Side-chain replacements in an antibody against a NIPSNAP protein

The target is a bacterial NIPSNAP domain-containing protein: MVYLQASIKLRPGTLPQFVSLLNQLTPLVGKHGWKLLGSYASAIGRLNTVVDLWELPDPNALQAALSDPEMQKFAPQINEVIEDETLALLMKLPIG

The starting antibody Fv, with each chain numbered sequentially, is: VH: QVQLQESGPGLVKPSETLSLTCTVSGFSLSDYVVHWVRQAPGKGLEWLGVISGSGGSNYNTPFTSRLTISVDTSKNQFSLKLSSVTAADTAVYYCARLVAGKSEHWGQGTLVTVSS VL: EIVLTQSPDFQSVTPKEKVTITCRASQSYGILLHWYQQKPDQSPKLLIKHIFRLASGIPSRFSGSGSGTDFTLTINSLEAEDAATYYCQQEYSDPVTFGQGTKLEIK

Folding the sequences together gives this model.
């Protein structure tokens, strides 16, 4: 298991549209084994920022979802809502 | 503000060592990797190698015998040394942070000419 | 090593026309393909990351698509400032590689 952190900068005023978009994308990436652990909007710090945490079966699941033609069809909606995003693959620390 | 800036001599004699420094600001080398890429005049982009803040590096195969990339995290600096240069090593040299790191940034590039 | 082959090498185009540039990868896996624009005497500028995602500040006339080994950059209505050389790039596996470039000129 690896974890994907998506740090997302939204275009101003698009948080409701982002939530709707995420609900549509979640089953799509779910075909590639992604599981949404949480989606969190910034309460303090940078405005219009969301952090999504996903669980992936392995790093190849990231490329598989991004290469899916059904994901690419969402490009116009994504562009209207999301200004930019940063992706990081993470490993879970063995904390007792 | 993330910034990368290359510096070093613009002219190097054949058979000598090309030596460049990349000074970064707005992020810590202890947290990120940085790449070296070059572009010969009128040609495409050629990846030279990458280094982490811990000093772990990987070089493009044609350069493994001549290339050394090093890091000084206390100064936020990388160094590139390319030994035994020829005219084929004349290029603009870039240091860059690429997409897989976080956000992409390139230095302005520095032209190094290898000439007698 | 993943070899990226672009087509065409050169294209002379009229403003307002649609332009399509292709990039073919020698392997079908691990391609998080990116597209760069480079104008003379400038550093490369990221246009598209991860196949289809516009970089910040890039106009919507640019788009990307692809899967497997075949990837496409599209400029839907060419502007004069789009005259440049375009490169595809992968960093799925070392060495990082670039396509050979596609030069667009304005008629």
């Amino acid at each position: 298991m690896v974890y994907l952190q998506a740090s997302i900068k939204l275009r101003p005023g698009t948080l409701p549209q982002f939530v709707s978009l995420l609900n549509q994308l979640t089953p799509l990436v779910g075909k590639h084994g992604w599981k949404l652990l949480g989606s969190y909007a910034s309460a303090i710090g940078r405005l219009n920022t969301v952090v999504d945490l996903w669980e992936l079966p392995d790093p190849n699941a990231l490329q598989a979802a991004l290469s899916d033609p059904e994901m690419q069809k969402f490009a116009p909606q994504i562009n209207e809502v999301i200004e930019d995003e940063t992706l990081a693959l993470l490993m879970k620390l063995p904390i007792g | 503000q993330v910034q990368l800036q290359e510096s070093g001599p613009g002219l190097v004699k054949p058979s000598e060592t090309l030596s460049l420094t990349c000074t970064v600001s707005g992020f810590s080398l202890s947290d990120y990797v940085v790449h070296w890429v070059r572009q010969a005049p009128g040609k495409g982009l050629e990846w030279l190698g990458v280094i982490s803040g811990s000093g772990g590096s990987n070089y493009n195969t044609p350069f493994t015998s001549r290339l050394t990339i090093s890091v000084d995290t206390s100064k936020n600096q990388f160094s590139l040394k390319l030994s035994s240069v020829t005219a084929a090593d004349t290029a603009v040299y870039y240091c860059a942070r690429l997409v897989a790191g976080k956000s992409e940034h390139w230095g302005q590039g520095t032209l190094v000419t290898v000439s007698s | 090593e993943i070899v990226l082959t672009q087509s065409p090498d050169f294209q002379s185009v009229t403003p307002k026309e649609k332009v399509t540039i292709t990039c073919r990868a020698s392997q079908s896996y691990g391609i998080l393909l990116h597209w760069y624009q480079q104008k003379p005497d400038q550093s490369p500028k990221l246009l598209i990351k991860h196949i289809f995602r516009l970089a910040s500040g890039i106009p919507s006339r640019f788009s990307g698509s692809g899967s497997g080994t075949d990837f496409t950059l599209t400029i839907n209505s060419l502007e004069a400032e789009d005259a440049a050389t375009y490169y595809c790039q992968q960093e799925y596996s070392d060495p990082v590689t670039f396509g050979q470039g596609t030069k667009l000129e304005i008629k």

All structures and outcomes here are computed predictions, not experimental measurements.

1. What is the binding verdict on heavy-chain p.Ala100Asn together with light-chain p.Ile51Val? Unfavorable: predicted binding is weaker. Heavy-chain Ala100, in CDR-H3, has no steady contact, while light-chain Ile51, in CDR-L2, rests against target Ser67. Valine is one carbon smaller and may fill that space less well, but the mutant cannot be placed reliably on the target, and neither replacement can be blamed alone. The parent, meaning the best design so far, remains the starting antibody.

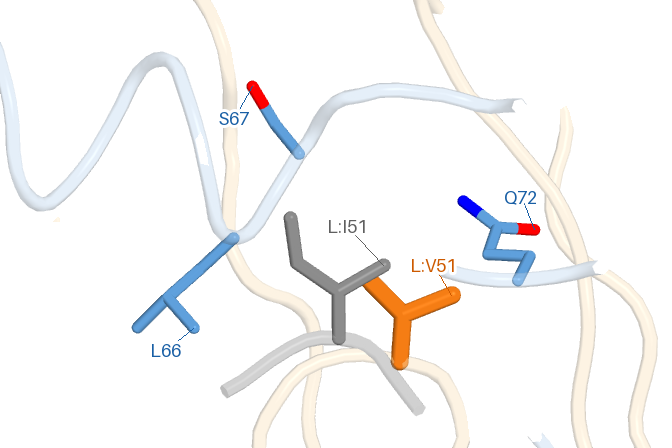
Light-chain p.Ile51Val is shown with the old side chain gray, the new one orange, and target Leu66, Ser67 and Gln72 blue. Dashes in these pictures mark polar contacts in a single prediction; only those that persist from model to model count as bonds in the text.

2. Does binding rise after heavy-chain p.Gly101Gln plus light-chain p.Ile51Val? No, it is predicted to fall sharply. Heavy-chain Gly101, in CDR-H3, has no lasting contact in the parent, and light-chain Ile51 is again shortened where it meets target Ser67. The shared valine becomes a suspect, although another uncertain placement leaves the new contacts unknown. Neither replacement is kept.

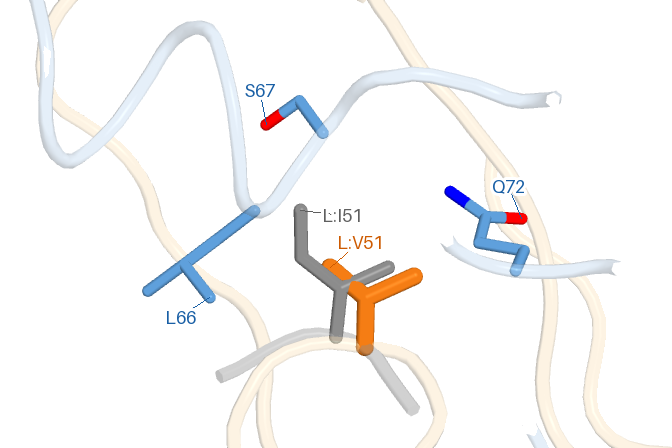
Light-chain p.Ile51Val appears beside target Leu66, Ser67 and Gln72.

3. How does light-chain p.Tyr92Ser change affinity for the target? It probably raises it, according to the prediction. This CDR-L3 tyrosine only grazes target Asn60, and the small, polar serine makes no steady contact. Elsewhere, light-chain Arg53 loses its hydrogen bond to the backbone of target Ile82. The ring seems dispensable, but the contacts do not explain the gain. This mutant becomes the parent.

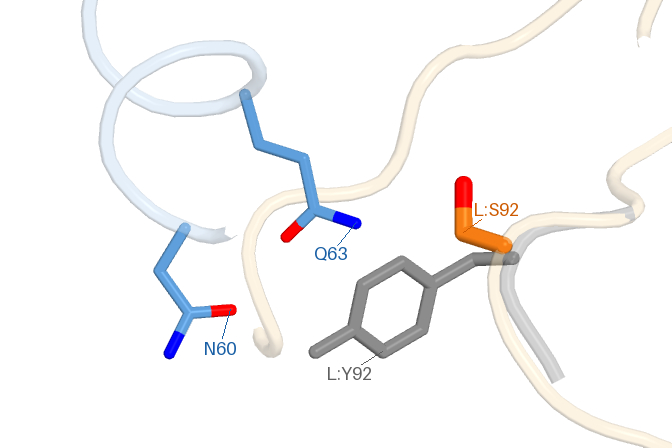
Light-chain p.Tyr92Ser is drawn with target Asn60 and Gln63.

4. If you need a binder at least as good as the parent, does heavy-chain p.Gly101Gln clear that bar? Yes, it roughly matches the parent in predicted binding. Neither glycine nor glutamine engages the target steadily, though light-chain Arg53 gains packing against target Glu85. This tolerance suggests that valine was the costlier part of mutant 2. With no clear gain, the parent stays.

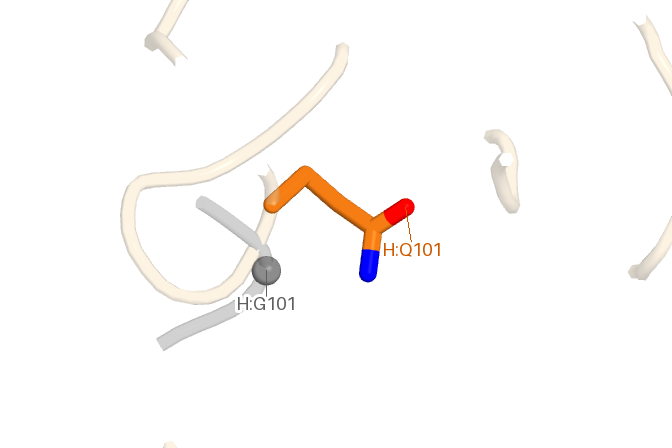
Heavy-chain p.Gly101Gln is shown with no target residue near enough to draw.

5. Does combining light-chain p.Gly30His and p.Phe52Val compromise binding? Yes, modelled binding is severely compromised. Light-chain Gly30, in CDR-L1, merely brushes target Gln63, whereas light-chain Phe52, in CDR-L2, nestles among target Leu66, Met71, Gln72, Ala75 and Ile78. Valine probably cannot cover this largely hydrophobic patch as a ring does. However, the mutant has no dependable binding geometry, and the histidine may also contribute. Both are dropped.

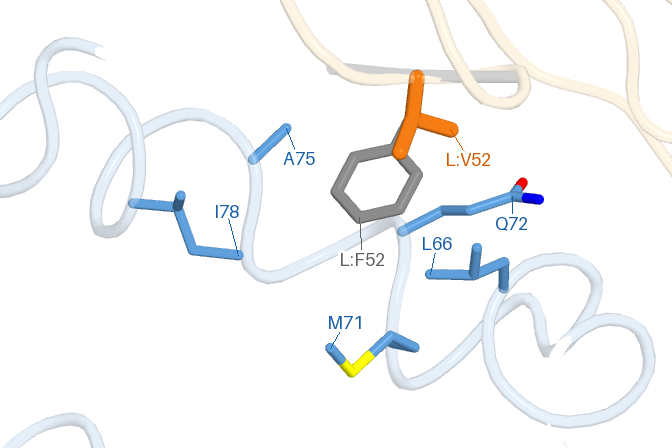
Light-chain p.Phe52Val is overlaid on the parent's pose beside target Leu66, Met71, Gln72, Ala75 and Ile78.

6. Is heavy-chain p.Ala100Asn with light-chain p.Tyr29Glu expected to increase affinity? Yes, an increase is expected. Heavy-chain position 100 has no steady contact before or after. In CDR-L1, light-chain Tyr29 skims target Asn60 and Gln63, and the glutamate skims only Gln63. Next door, the backbone of light-chain Gly30 gains a hydrogen bond to target Gln63. The loop may sit better against the helix, though neither replacement can claim the credit alone. Both join the parent.

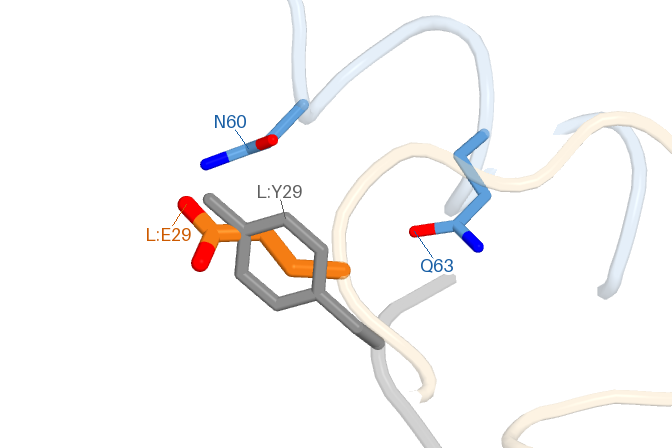
Light-chain p.Tyr29Glu appears with target Asn60 and Gln63.

7. What is the verdict on light-chain p.Ile51Val by itself? Unfavorable: computed binding is much weaker. In the current parent, the isoleucine lies against target Leu66 and Ser67, whereas valine makes only glancing contact with target Leu66 and Gln72. Light-chain Leu32 also loses its packing against target Leu62 and Leu66. Removing a single carbon apparently loosens the neighboring hydrophobic contacts too, so isoleucine stays.

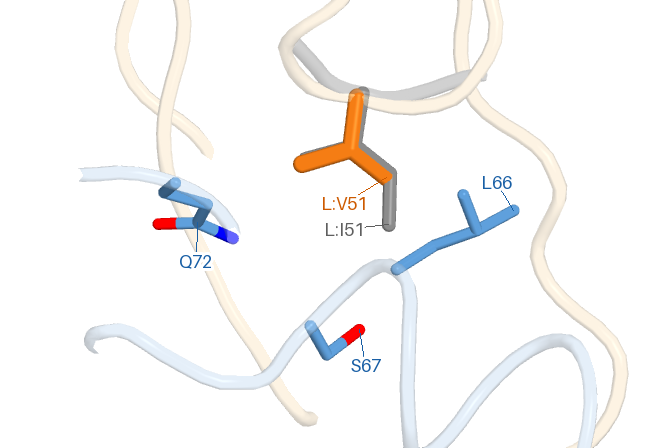
Target Leu66, Ser67 and Gln72 are drawn around light-chain p.Ile51Val.

8. Does binding rise after light-chain p.Ile31Ser? No, the prediction is that it falls. This CDR-L1 isoleucine hydrogen-bonds through its backbone to target Gln63, which serine scarcely reaches. The bond from light-chain Gly30 to that glutamine also disappears, as does packing between light-chain Ser56 and target Asp84. Serine has the same backbone atoms, so the bulkier side chain probably helps position them. The parent is retained.

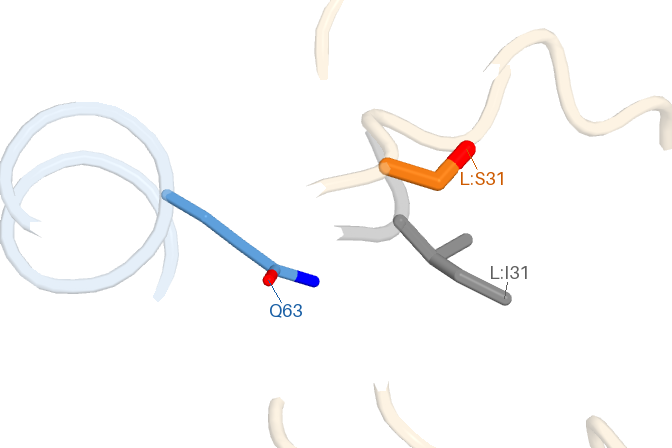
Light-chain p.Ile31Ser is shown beside target Gln63.

9. How does heavy-chain p.Ser103Thr change affinity? It probably lowers it, and the predicted drop is large. This CDR-H3 serine lightly touches target Thr86, while threonine lightly touches target Asp84 instead. Threonine's extra methyl branch could disturb the loop, but such faint contacts do not account for the size of the loss. Serine stays.

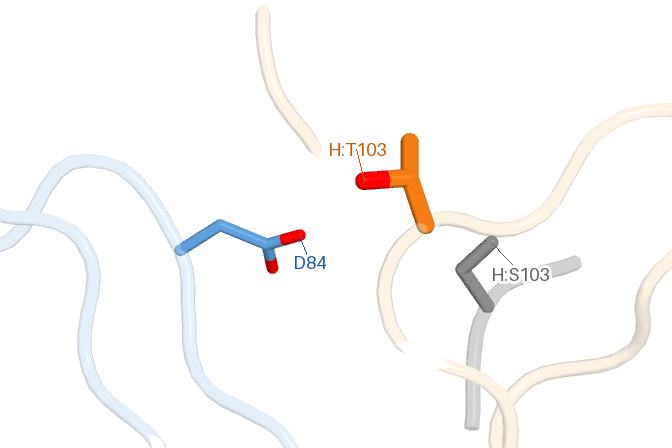
Heavy-chain p.Ser103Thr is drawn with target Asp84.

10. Does a mutant carrying heavy-chain p.Ser52Leu and light-chain p.Ile51Val at least equal the parent? No, its predicted binding falls far short. Heavy-chain position 52, in CDR-H2, has no steady contact with either side chain. Light-chain position 51 trades packing against target Leu66 and Ser67 for marginal contact with those residues and Gln72. Light-chain Leu32 again loses target Leu62 and Leu66, and light-chain Phe52 loses target Met71. The resemblance to mutant 7 suggests that valine is enough to explain the loss. Neither replacement is kept.

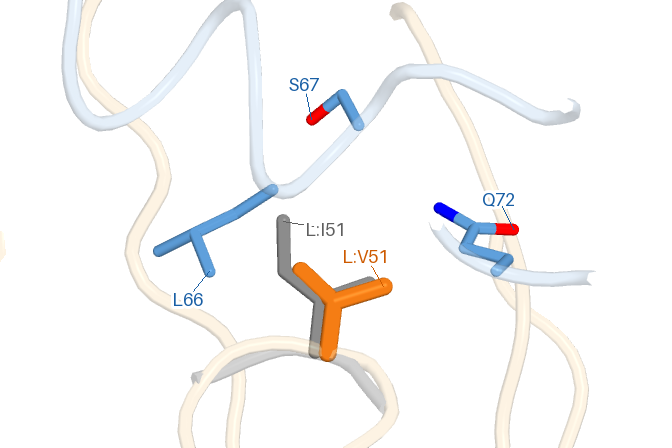
Light-chain p.Ile51Val is pictured near target Leu66, Ser67 and Gln72.

11. Does heavy-chain p.Lys102Val with light-chain p.Ile51Leu compromise binding? Yes, predicted binding suffers greatly. In the parent, heavy-chain Lys102 of CDR-H3 leans on target Thr86, and light-chain Ile51 meets target Leu66 and Ser67. Valine lacks lysine's reach and charge, and leucine branches at a different carbon from isoleucine. Either could matter, and the modelled complex is too uncertain to show the new contacts. The parent is unchanged.

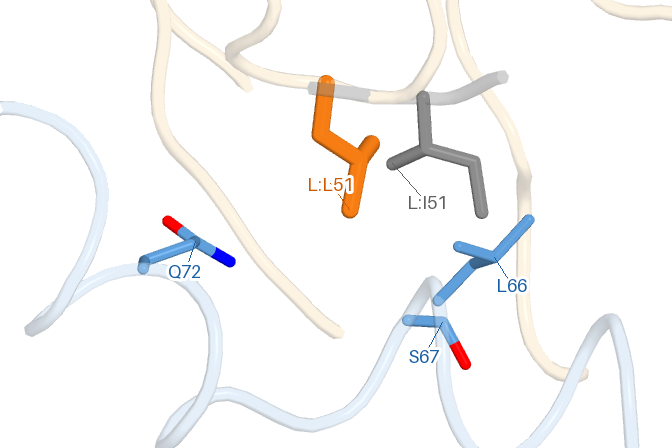
Light-chain p.Ile51Leu appears with target Leu66, Ser67 and Gln72.

12. Is light-chain p.Ser56Tyr expected to increase affinity? No, a decrease is expected. This CDR-L2 serine hydrogen-bonds to target Glu83 and sits against target Asp84, whereas tyrosine only packs against Glu83. Heavy-chain Gly101 gains a backbone-to-backbone hydrogen bond with target Leu87, but light-chain Leu32 loses its packing with target Leu62. A hydroxyl on a short side chain seems to suit this acidic strand better than one on a ring. Serine is kept.

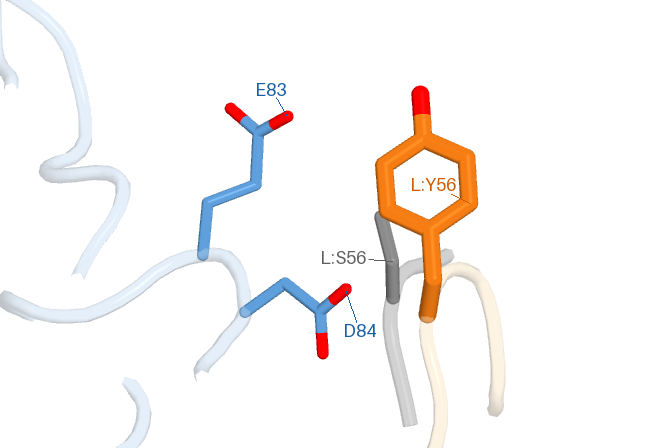
Light-chain p.Ser56Tyr is shown with target Glu83 and Asp84.

13. What is the binding verdict on light-chain p.Ser28Tyr? Unfavorable: modelled binding is far weaker. The backbone of this CDR-L1 serine hydrogen-bonds to target Gln63, while tyrosine finds no steady partner. Light-chain Ser56 also loses its hold on target Glu83 and Asp84, and light-chain Ser67 no longer packs against target Ser67. Such scattered losses suggest that the bulky ring shifts how the antibody sits. The parent stays.

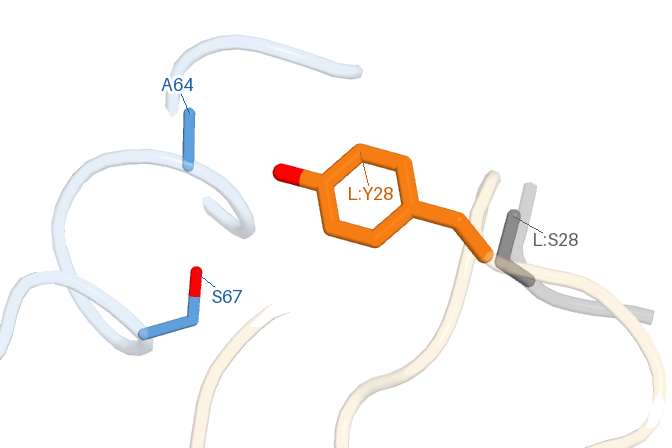
Light-chain p.Ser28Tyr is drawn near target Ala64 and Ser67.

14. Does binding rise after light-chain p.Asp94Asn? Yes, it is predicted to rise. Neither residue at this CDR-L3 position contacts the target steadily, and light-chain Gly30 loses its backbone hydrogen bond to target Gln63, so the contacts offer no explanation. Removing a negative charge might help against a site with an acidic strand, but that is conjecture. This mutant becomes the parent.

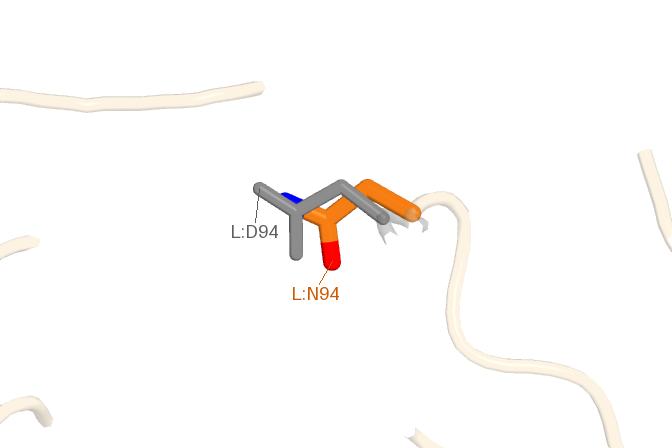
Light-chain p.Asp94Asn is shown with no target residue close enough to include.

15. How does light-chain p.Phe52Lys change affinity? It probably lowers it, by a wide computed margin. The phenylalanine lies against target Leu66, Met71, Gln72, Ala75 and Ile78, while the lysine mutant cannot be positioned with confidence. A flexible, charged side chain is probably a poor substitute for a flat ring on this mostly nonpolar surface, a reading that also fits mutant 5. Phenylalanine stays.

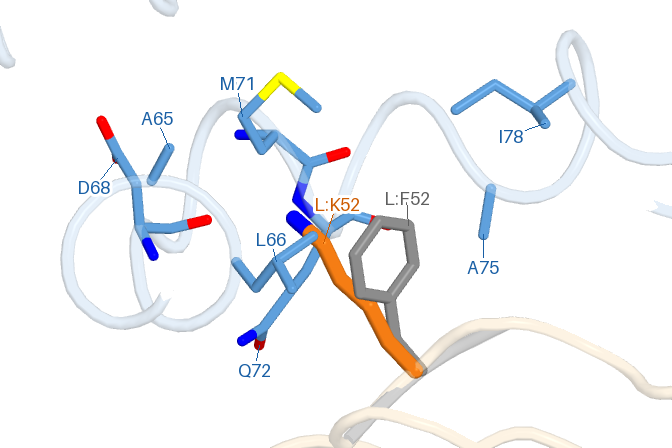
Light-chain p.Phe52Lys is overlaid on the parent's pose among target residues including Leu66, Met71, Gln72, Ala75 and Ile78.

The best design overall is mutant 14, which carries heavy-chain p.Ala100Asn and light-chain p.Tyr29Glu, p.Tyr92Ser and p.Asp94Asn. Its interface is modelled with confidence, and its predicted binding is far better than that of the starting antibody.

Its sequence is: VH: QVQLQESGPGLVKPSETLSLTCTVSGFSLSDYVVHWVRQAPGKGLEWLGVISGSGGSNYNTPFTSRLTISVDTSKNQFSLKLSSVTAADTAVYYCARLVNGKSEHWGQGTLVTVSS VL: EIVLTQSPDFQSVTPKEKVTITCRASQSEGILLHWYQQKPDQSPKLLIKHIFRLASGIPSRFSGSGSGTDFTLTINSLEAEDAATYYCQQESSNPVTFGQGTKLEIK

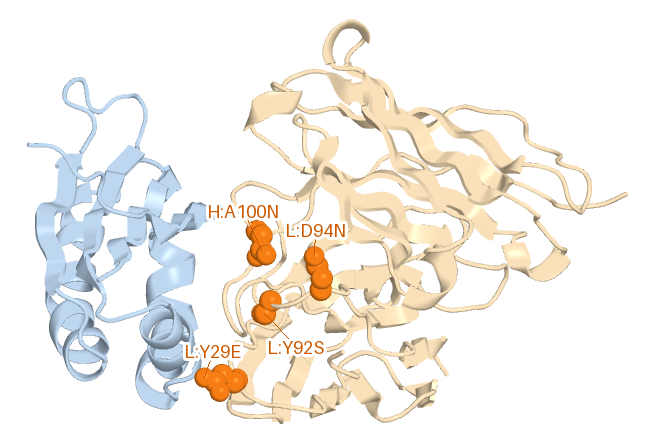
The whole final complex shows the target in pale blue, the antibody in pale orange, and the side chains that differ from the start as orange spheres.

Against this target, the predictions favor an interface carried by the light chain. Its hydrophobic center uses an aromatic ring at light-chain Phe52 and the full isoleucine side chain at light-chain Ile51, with light-chain Leu32 and His50 joining them around target Leu66. Nearby, light-chain Ser28 and Ile31 offer backbone hydrogen bonds to target Gln63, and both fare better than their tested replacements.

Along the acidic strand, the favored design uses positive charges and a small hydrogen-bond donor. Light-chain Lys49 and Arg53 form salt bridges with target Asp84 and Glu85, respectively, though neither is tested by replacement, and light-chain Ser56 bonds to target Glu83.

The predictions argue against shortening light-chain Ile51 or Ile31, giving up the ring of light-chain Phe52, placing tyrosine at light-chain position 28 or 56, and placing threonine at heavy-chain position 103. They favor preserving the central contacts and using polar side chains at selected peripheral positions: serine at light-chain 92, asparagine at light-chain 94, and glutamate at light-chain 29 paired with asparagine at heavy-chain 100.